Designing a minibinder against UPF0235 protein LBJ_1240

The binder covers a surface formed mostly by three loops of the target, together with the neighbouring strands and the start of a helix. Small and nonpolar residues lie there among charged side chains, many of them lysines. The target is UPF0235 protein LBJ_1240 from Leptospira borgpetersenii serovar Hardjo-bovis, and the binder is a helical protein of 84 residues. All structures and outcomes here are computed, and no binding was measured.

Target sequence: MKFTVRVKPNSKKIFFRKEEDGSVTIAVREPALEGKANEAVIETISREMKIPKRKIRIVSGEKGKKKTIEIDP

Starting binder: GLFQAKREIRRLARQGLSEEELARRMREVVRKYGEGVSEKHLEEAITFAANDPESSREMTEDFVDLVDVLFRRAREEAERAANQ

Co-folded model of the target and the binder:
């Protein structure tokens, strides 16, 4: 399963919001530096969707705000 | 300083620059005011802000949010060096 995430790093408000187009907006406290926001995005998806972290991969957009997430079967 | 850098960056958003020119100018501002800011972190911040922006305003605000982090990191590095 693949879906798009838009990341809001360094945020005071922490949330997971499904958008009308099927993408997800995720706000994390961590900055988009040294991979910290990416770690937080994976943690958030794992918690909100109840999926083990080992099944969650960022398959594109690792360095940007728009990322493609793949969930392993 | 940090205040001057943020003010200059926000000013750039109103100048109708291409994304490439805006990114170049934002780097220049940080280099001018950001003593000790890591070039690696600066490039990470530019790359993030320039990724799929909806407008010059979004790009500059995403970058401005990271400028706080860049300057804080530089200050922390300088303080750590001073304690050795």
């Amino acid at each position: 399963m693949k879906f798009t995430v838009r990341v809001k790093p360094n945020s005071k408000k922490i949330f997971f919001r499904k958008e009308e187009d099927g993408s997800v907006t995720i706000a994390v406290r961590e900055p988009a530096l040294e991979g910290k926001a990416n770690e937080a995005v994976i943690e958030t998806i794992s918690r909100e969707m109840k999926i083990p972290k080992r099944k969650i991969r960022i398959v594109s957009g690792e360095k940007g705000k728009k990322k493609t997430i793949e969930i392993d079967p | 300083g940090l205040f001057q850098a943020k003010r200059e960056i926000r000013r750039l958003a109103r100048q109708g620059l291409s994304e490439e020119e805006l990114a170049r100018r934002m780097r220049e501002v940080v280099r001018k005011y950001g003593e000790g800011v890591s070039e690696k972190h600066l490039e990470e911040a530019i790359t993030f802000a320039a990724n799929d922006p909806e407008s010059s305003r979004e790009m500059t605000e995403d970058f401005v949010d990271l400028v706080d982090v860049l300057f804080r990191r530089a200050r922390e590095e300088a303080e750590r060096a001073a304690n050795q």

The target's loops carry P9 and N10, P31 to E34, and K63 to K65, while R6, V7 and K66 lie in strands and K36 in a helix. The binder meets them with its third and fourth helices and the loop between. Every edit is in the binder. Each mutant is made from, and compared with, the best design so far, called the reference, which at first is the starting binder.

Mutant 1. E58Q/D65E changes two acids in helix 4. E58 forms a salt bridge with target R6, and D65 hydrogen-bonds through its backbone to target N10. Predicted binding is about the same, so the reference stays. Q58 has no steady partner, while E65 keeps the backbone bond, which needs no particular side chain. The bridge to R6 seems dispensable, perhaps because water competes well for exposed charges.

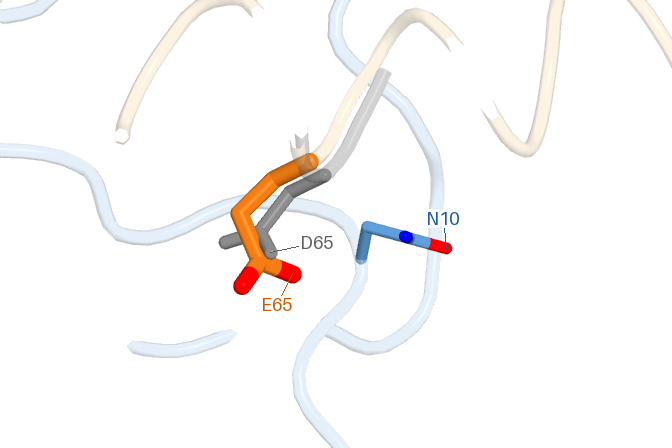
D65E beside target N10, with the old side chain in gray, the new one in orange and the target in blue. The close-ups each come from a single predicted structure, whose polar contacts are dashed; a bond that most other predictions lack is treated as absent in the text.

Mutant 2. In E44P/N51Q, the helix 3 residue E44 lies against target L33 and hydrogen-bonds to the backbone of target E34. N51, in the loop, rests on target G64 and bonds to the backbone of target K65 and K66. The pair is expected to hurt and is dropped. The model cannot place this mutant reliably, so its contacts are unknown. Proline may distort the helix, or glutamine may be too long for a site so near the target's backbone.

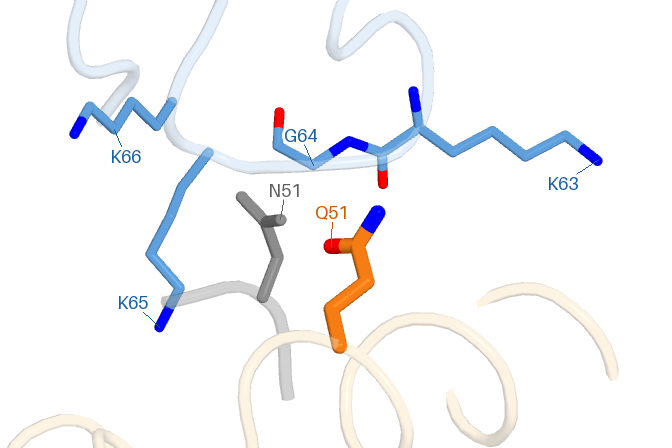
N51Q, laid onto the earlier design's pose, with target K63, G64, K65 and K66.

Mutant 3. E44D/A45G shortens the acid beside target L33 and E34 and removes the methyl group of A45, which only grazes L33. Predicted affinity hardly moves, and neither edit is kept. D44 gives up the old contacts for a salt bridge with target K63, and G45 remains marginal. With small shifts elsewhere, this looks like an even trade.

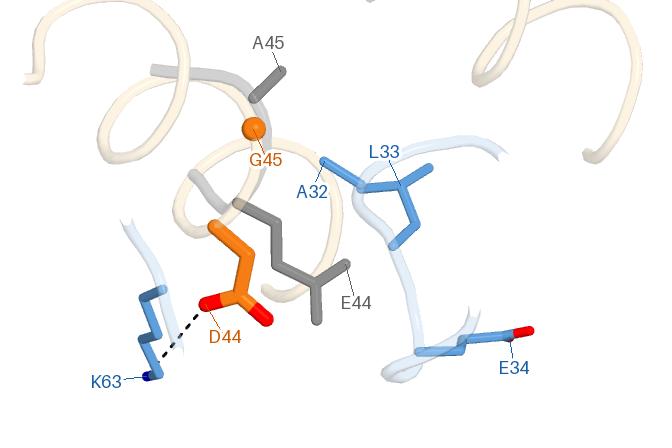
E44D and A45G with target A32, L33, E34 and K63.

Mutant 4. E54D trims a loop residue that just brushes target R6. The edit leaves predicted binding essentially unchanged and is not carried forward. D54 is equally peripheral and has the same charge, so there is probably little to gain or lose.

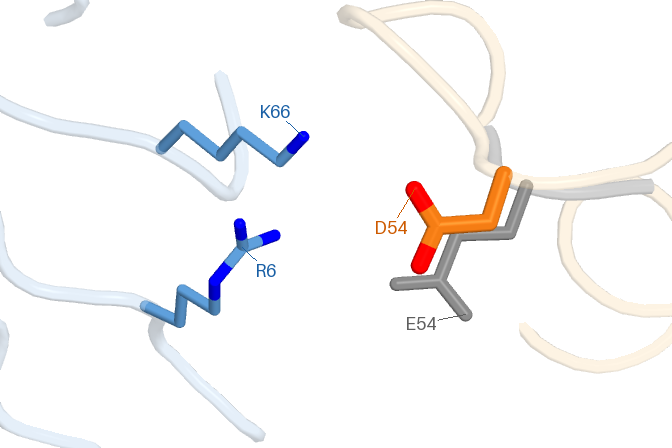
E54D with target R6 and K66.

Mutant 5. N51S puts a small hydroxyl side chain where asparagine touches target G64 and the backbone of K65 and K66. Predicted binding is stronger, and this mutant becomes the reference. S51 still rests on G64 and now hydrogen-bonds to K65 through both its backbone and its side chain. Binder D62 settles against target K65, although binder D52 loses its salt bridge with target K66. Serine's short reach probably lets the two loops fit more closely.

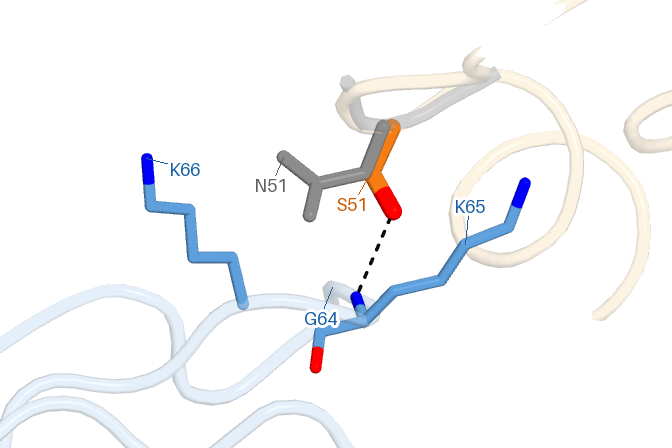
N51S with target G64, K65 and K66.

Mutant 6. F48Y/R73Y introduces two tyrosines. F48, in helix 3, nestles among target V7, P9, A32, G64 and K65, and R73, in helix 4, pairs with target E34. Together the edits make no appreciable difference to predicted affinity, and the reference stands. Y48 keeps most of the packing and bonds to the backbone of V7. Y73 leaves E34 to lie on target L33 and bond to target K36, and binder D52 regains its bridge to target K66. Both edits could be neutral, or their effects could cancel.

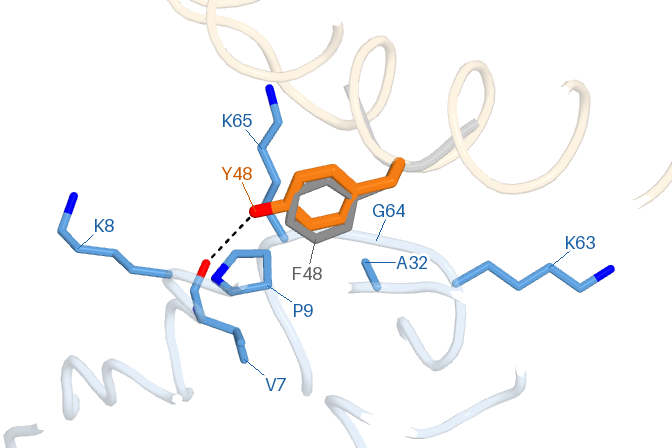
F48Y with target V7, K8, P9, A32, K63, G64 and K65.

Mutant 7. L66Q replaces a helix 4 leucine that makes only glancing contact with target P31, A32 and L33. Predicted binding holds steady, so the edit is set aside. Q66 hydrogen-bonds to the backbone of A32, and binder H41 and L70 close in on L33. The new bond may only repay the cost of stripping water from the amide.

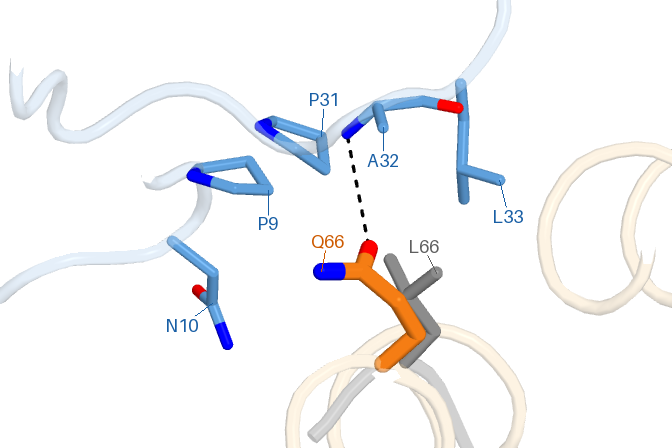
L66Q with target P9, N10, P31, A32 and L33.

Mutant 8. H41F/F48Y alters two rings in helix 3. H41 touches and hydrogen-bonds to target E34, while F48 fills the site around target P9, A32 and G64. Predicted affinity decreases, and the pair is discarded. F41 still touches E34 but cannot donate a hydrogen bond, and Y48 again reaches the backbone of target V7. A nonpolar ring against a carboxylate is a plausible cause, though the tyrosine may share the blame.

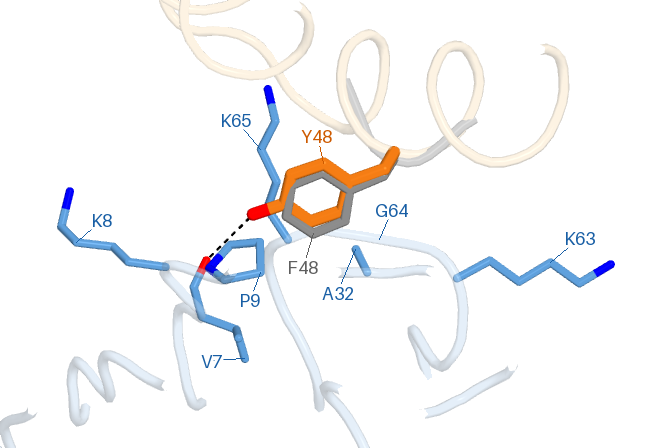
F48Y among target V7, K8, P9, A32, K63, G64 and K65.

Mutant 9. E44V/L70E removes one acid and adds another. E44 contacts target L33 and the backbone of E34, and L70, in helix 4, lies at the fringe of L33. Predicted binding is much weaker, so the reference is retained. No dependable binding arrangement emerges. Valine cannot make the side-chain hydrogen bond and suits helices poorly, while E70 would bring a charge near the nonpolar L33. Either could be responsible.

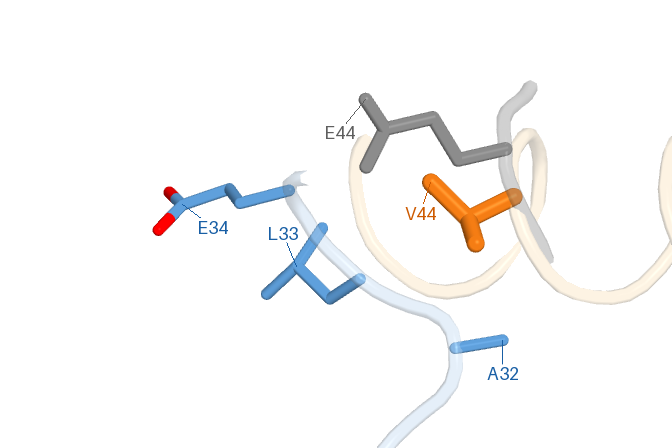
E44V with target A32, L33 and E34.

Mutant 10. R73Y, now on its own, replaces the arginine that forms a salt bridge with target E34. It is predicted to strengthen binding and joins N51S in the reference. Y73 lays its ring on target L33 and hydrogen-bonds to target K36. Covering an exposed leucine seems to be worth more than the surface salt bridge. Mutant 6 differs from this one only by F48Y, which suggests that Y48 cancelled the gain there despite its added hydrogen bond.

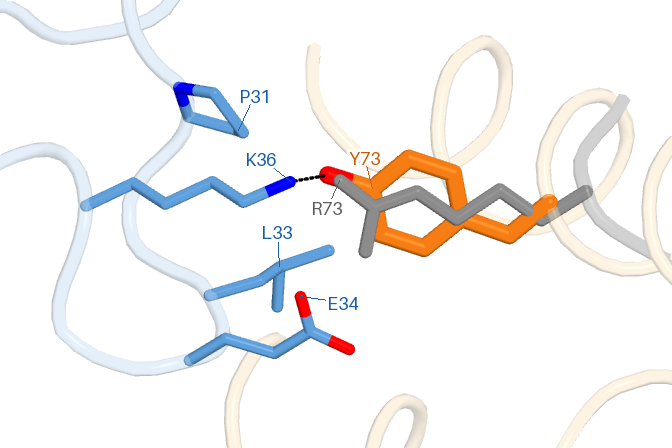
R73Y with target P31, L33, E34 and K36.

Mutant 11. F48H puts a smaller, more polar ring in place of the one touching target P9, A32, G64 and K65. The edit is expected to hurt badly and is rejected. H48 keeps P9, A32 and K65 but loses G64. Binder D52 also loses its backbone bond to target R6, while binder L66 gains contact with target P31. Histidine probably fills this site less well and is more costly to bury.

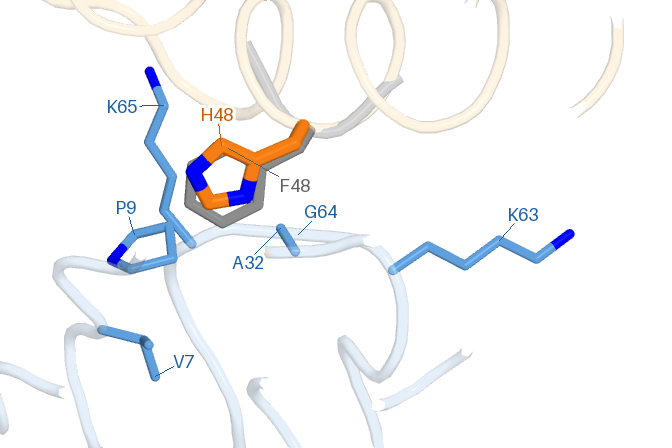
F48H with target V7, P9, A32, K63, G64 and K65.

Mutant 12. E44Y/V69D changes the glutamate next to target L33 and E34, along with a helix 4 valine that sits on target P31 and L33. Predicted affinity decreases sharply, and the reference is unchanged. Y44 spreads over target A32, L33 and K63 and bonds to the backbone of target A32 and E62. D69 stays against P31 and L33, and binder Y73 loses its bond to target K36. A charge pressed onto nonpolar residues is a likely penalty, but the bulky tyrosine cannot be cleared. A wider contact area need not mean a better design.

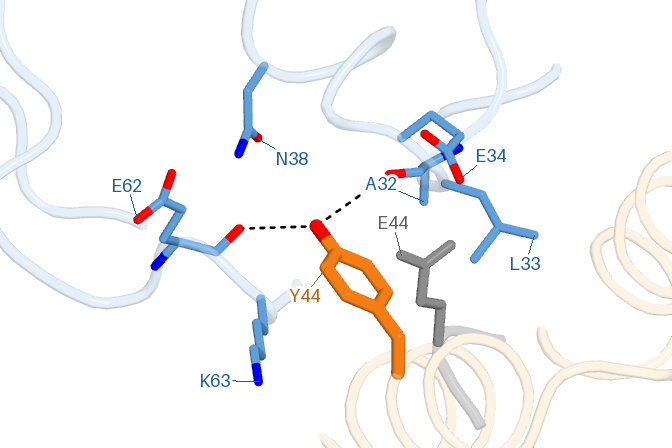
E44Y with target A32, L33, E34, N38, E62 and K63.

Mutant 13. D65N/L66Q places neighbouring amides in helix 4. In the reference, the backbone of D65 bonds to target N10, and L66 leans on target L33. The pair is expected to help, and both edits enter the reference. N65 keeps its backbone bond and adds a side-chain bond to the backbone of N10, while Q66 touches target A32 and bonds to its backbone. Binder D52 loosens its contact with target R6 and K66. Unlike aspartate, asparagine can donate a hydrogen bond, which may explain the gain. However, D65N is not tested alone, and L66Q was neutral on an earlier reference, so the credit belongs to the pair.

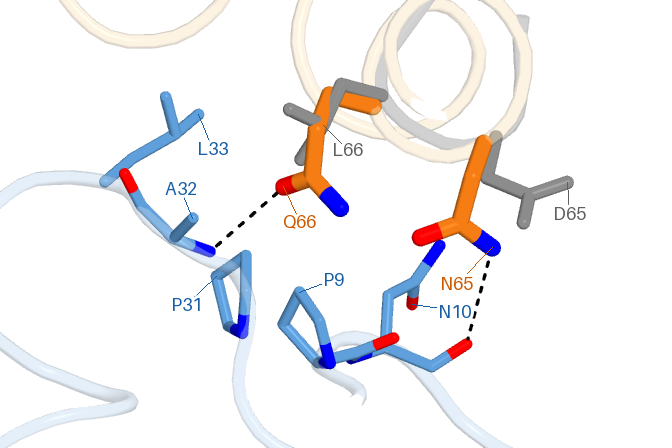
D65N and L66Q with target P9, N10, P31, A32 and L33.

Mutant 14. D52N neutralizes the loop acid that forms a salt bridge with target K66. Predicted binding is little affected, and the aspartate stays. N52 loses the bridge and merely skims target K65. This bridge has come and gone among the mutants, which fits a weak, exposed interaction.

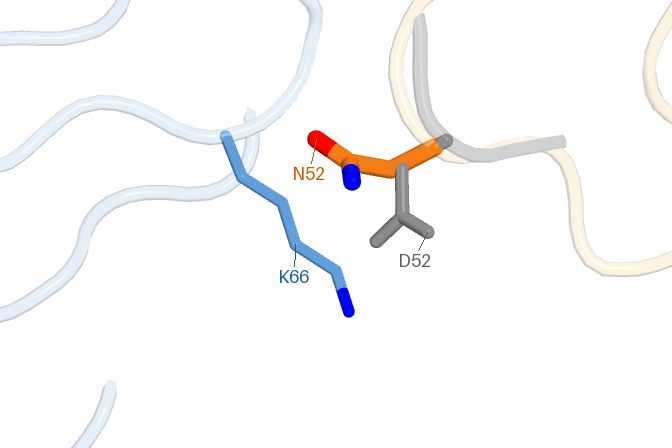
D52N with target K66.

Mutant 15. F48V swaps the ring lying on target P9, A32, G64 and K65 for a short, branched side chain. It is predicted to weaken binding severely and is not kept. The model finds no trustworthy placement for this binder. Valine is nonpolar but presumably too small to span the site. Taken with the histidine and tyrosine results, this suggests that both size and a nonpolar character matter here.

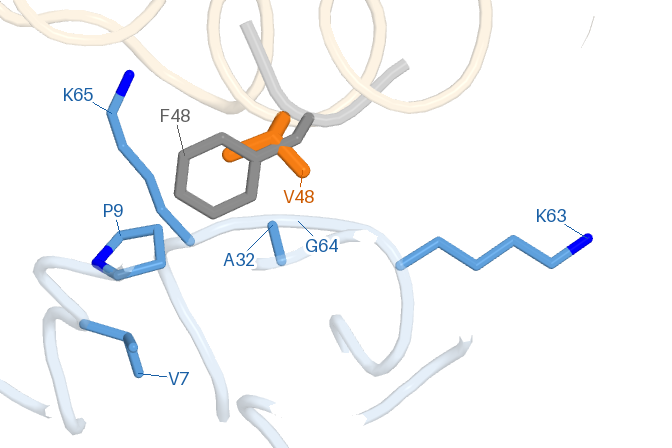
F48V with target V7, P9, A32, K63, G64 and K65.

Mutant 16. A49D/V69Y enlarges two small residues. A49, in helix 3, bonds through its backbone to target K65, and V69 rests on target P31 and L33. Predicted binding is far weaker, and both edits are dropped. The modelled complex is too uncertain to read contacts from. Aspartate may crowd the close approach to K65, or tyrosine may not fit where valine does.

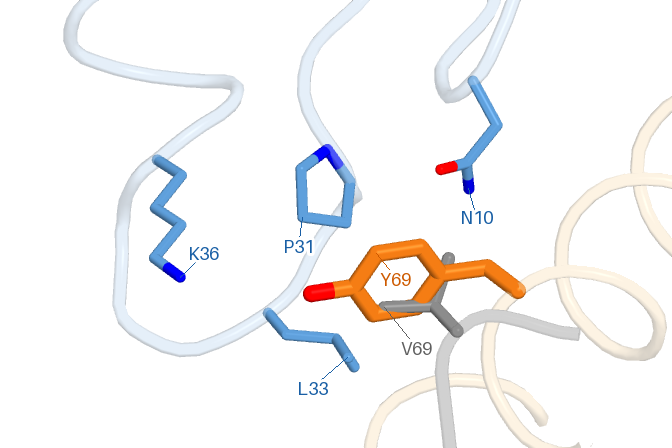
V69Y with target N10, P31, L33 and K36.

The best design overall is mutant 13, which carries N51S/D65N/L66Q/R73Y. Its predicted binding is much stronger than that of the starting binder, and its interface is modelled with confidence.

Final binder: GLFQAKREIRRLARQGLSEEELARRMREVVRKYGEGVSEKHLEEAITFAASDPESSREMTEDFVNQVDVLFRYAREEAERAANQ

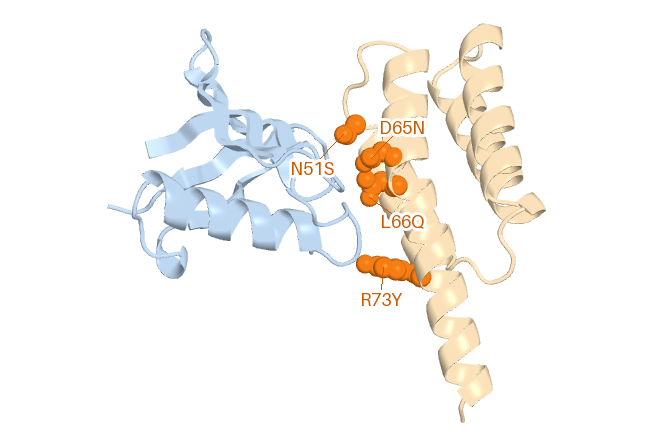
The whole final complex, with the target in pale blue, the binder in pale orange and the side chains that differ from the start as orange spheres.

The predictions favor a binder that covers this target's nonpolar patches and hydrogen-bonds to the backbone of its loops. The clearest preference is for phenylalanine at binder position 48, against target P9, A32, G64 and K65. Histidine and valine are far worse there, and tyrosine appears somewhat worse. The favored design also has a small serine at 51 beside target G64 and K65, a tyrosine at 73 reaching target L33 and K36, and the amide pair at 65 and 66 bonding to the backbone of target N10 and A32.

Evidence from paired edits is less certain. It favors keeping a hydrogen-bond donor at binder position 41 for target E34, an acid at 44, alanine at 49, and valine and leucine at 69 and 70 around target P31 and L33. It cautions against charge on that nonpolar patch, bulk at close-fitting positions and proline in helix 3. Exposed salt bridges to target R6, E34 and K66 seem to matter less, since each can be given up with no predicted loss of binding.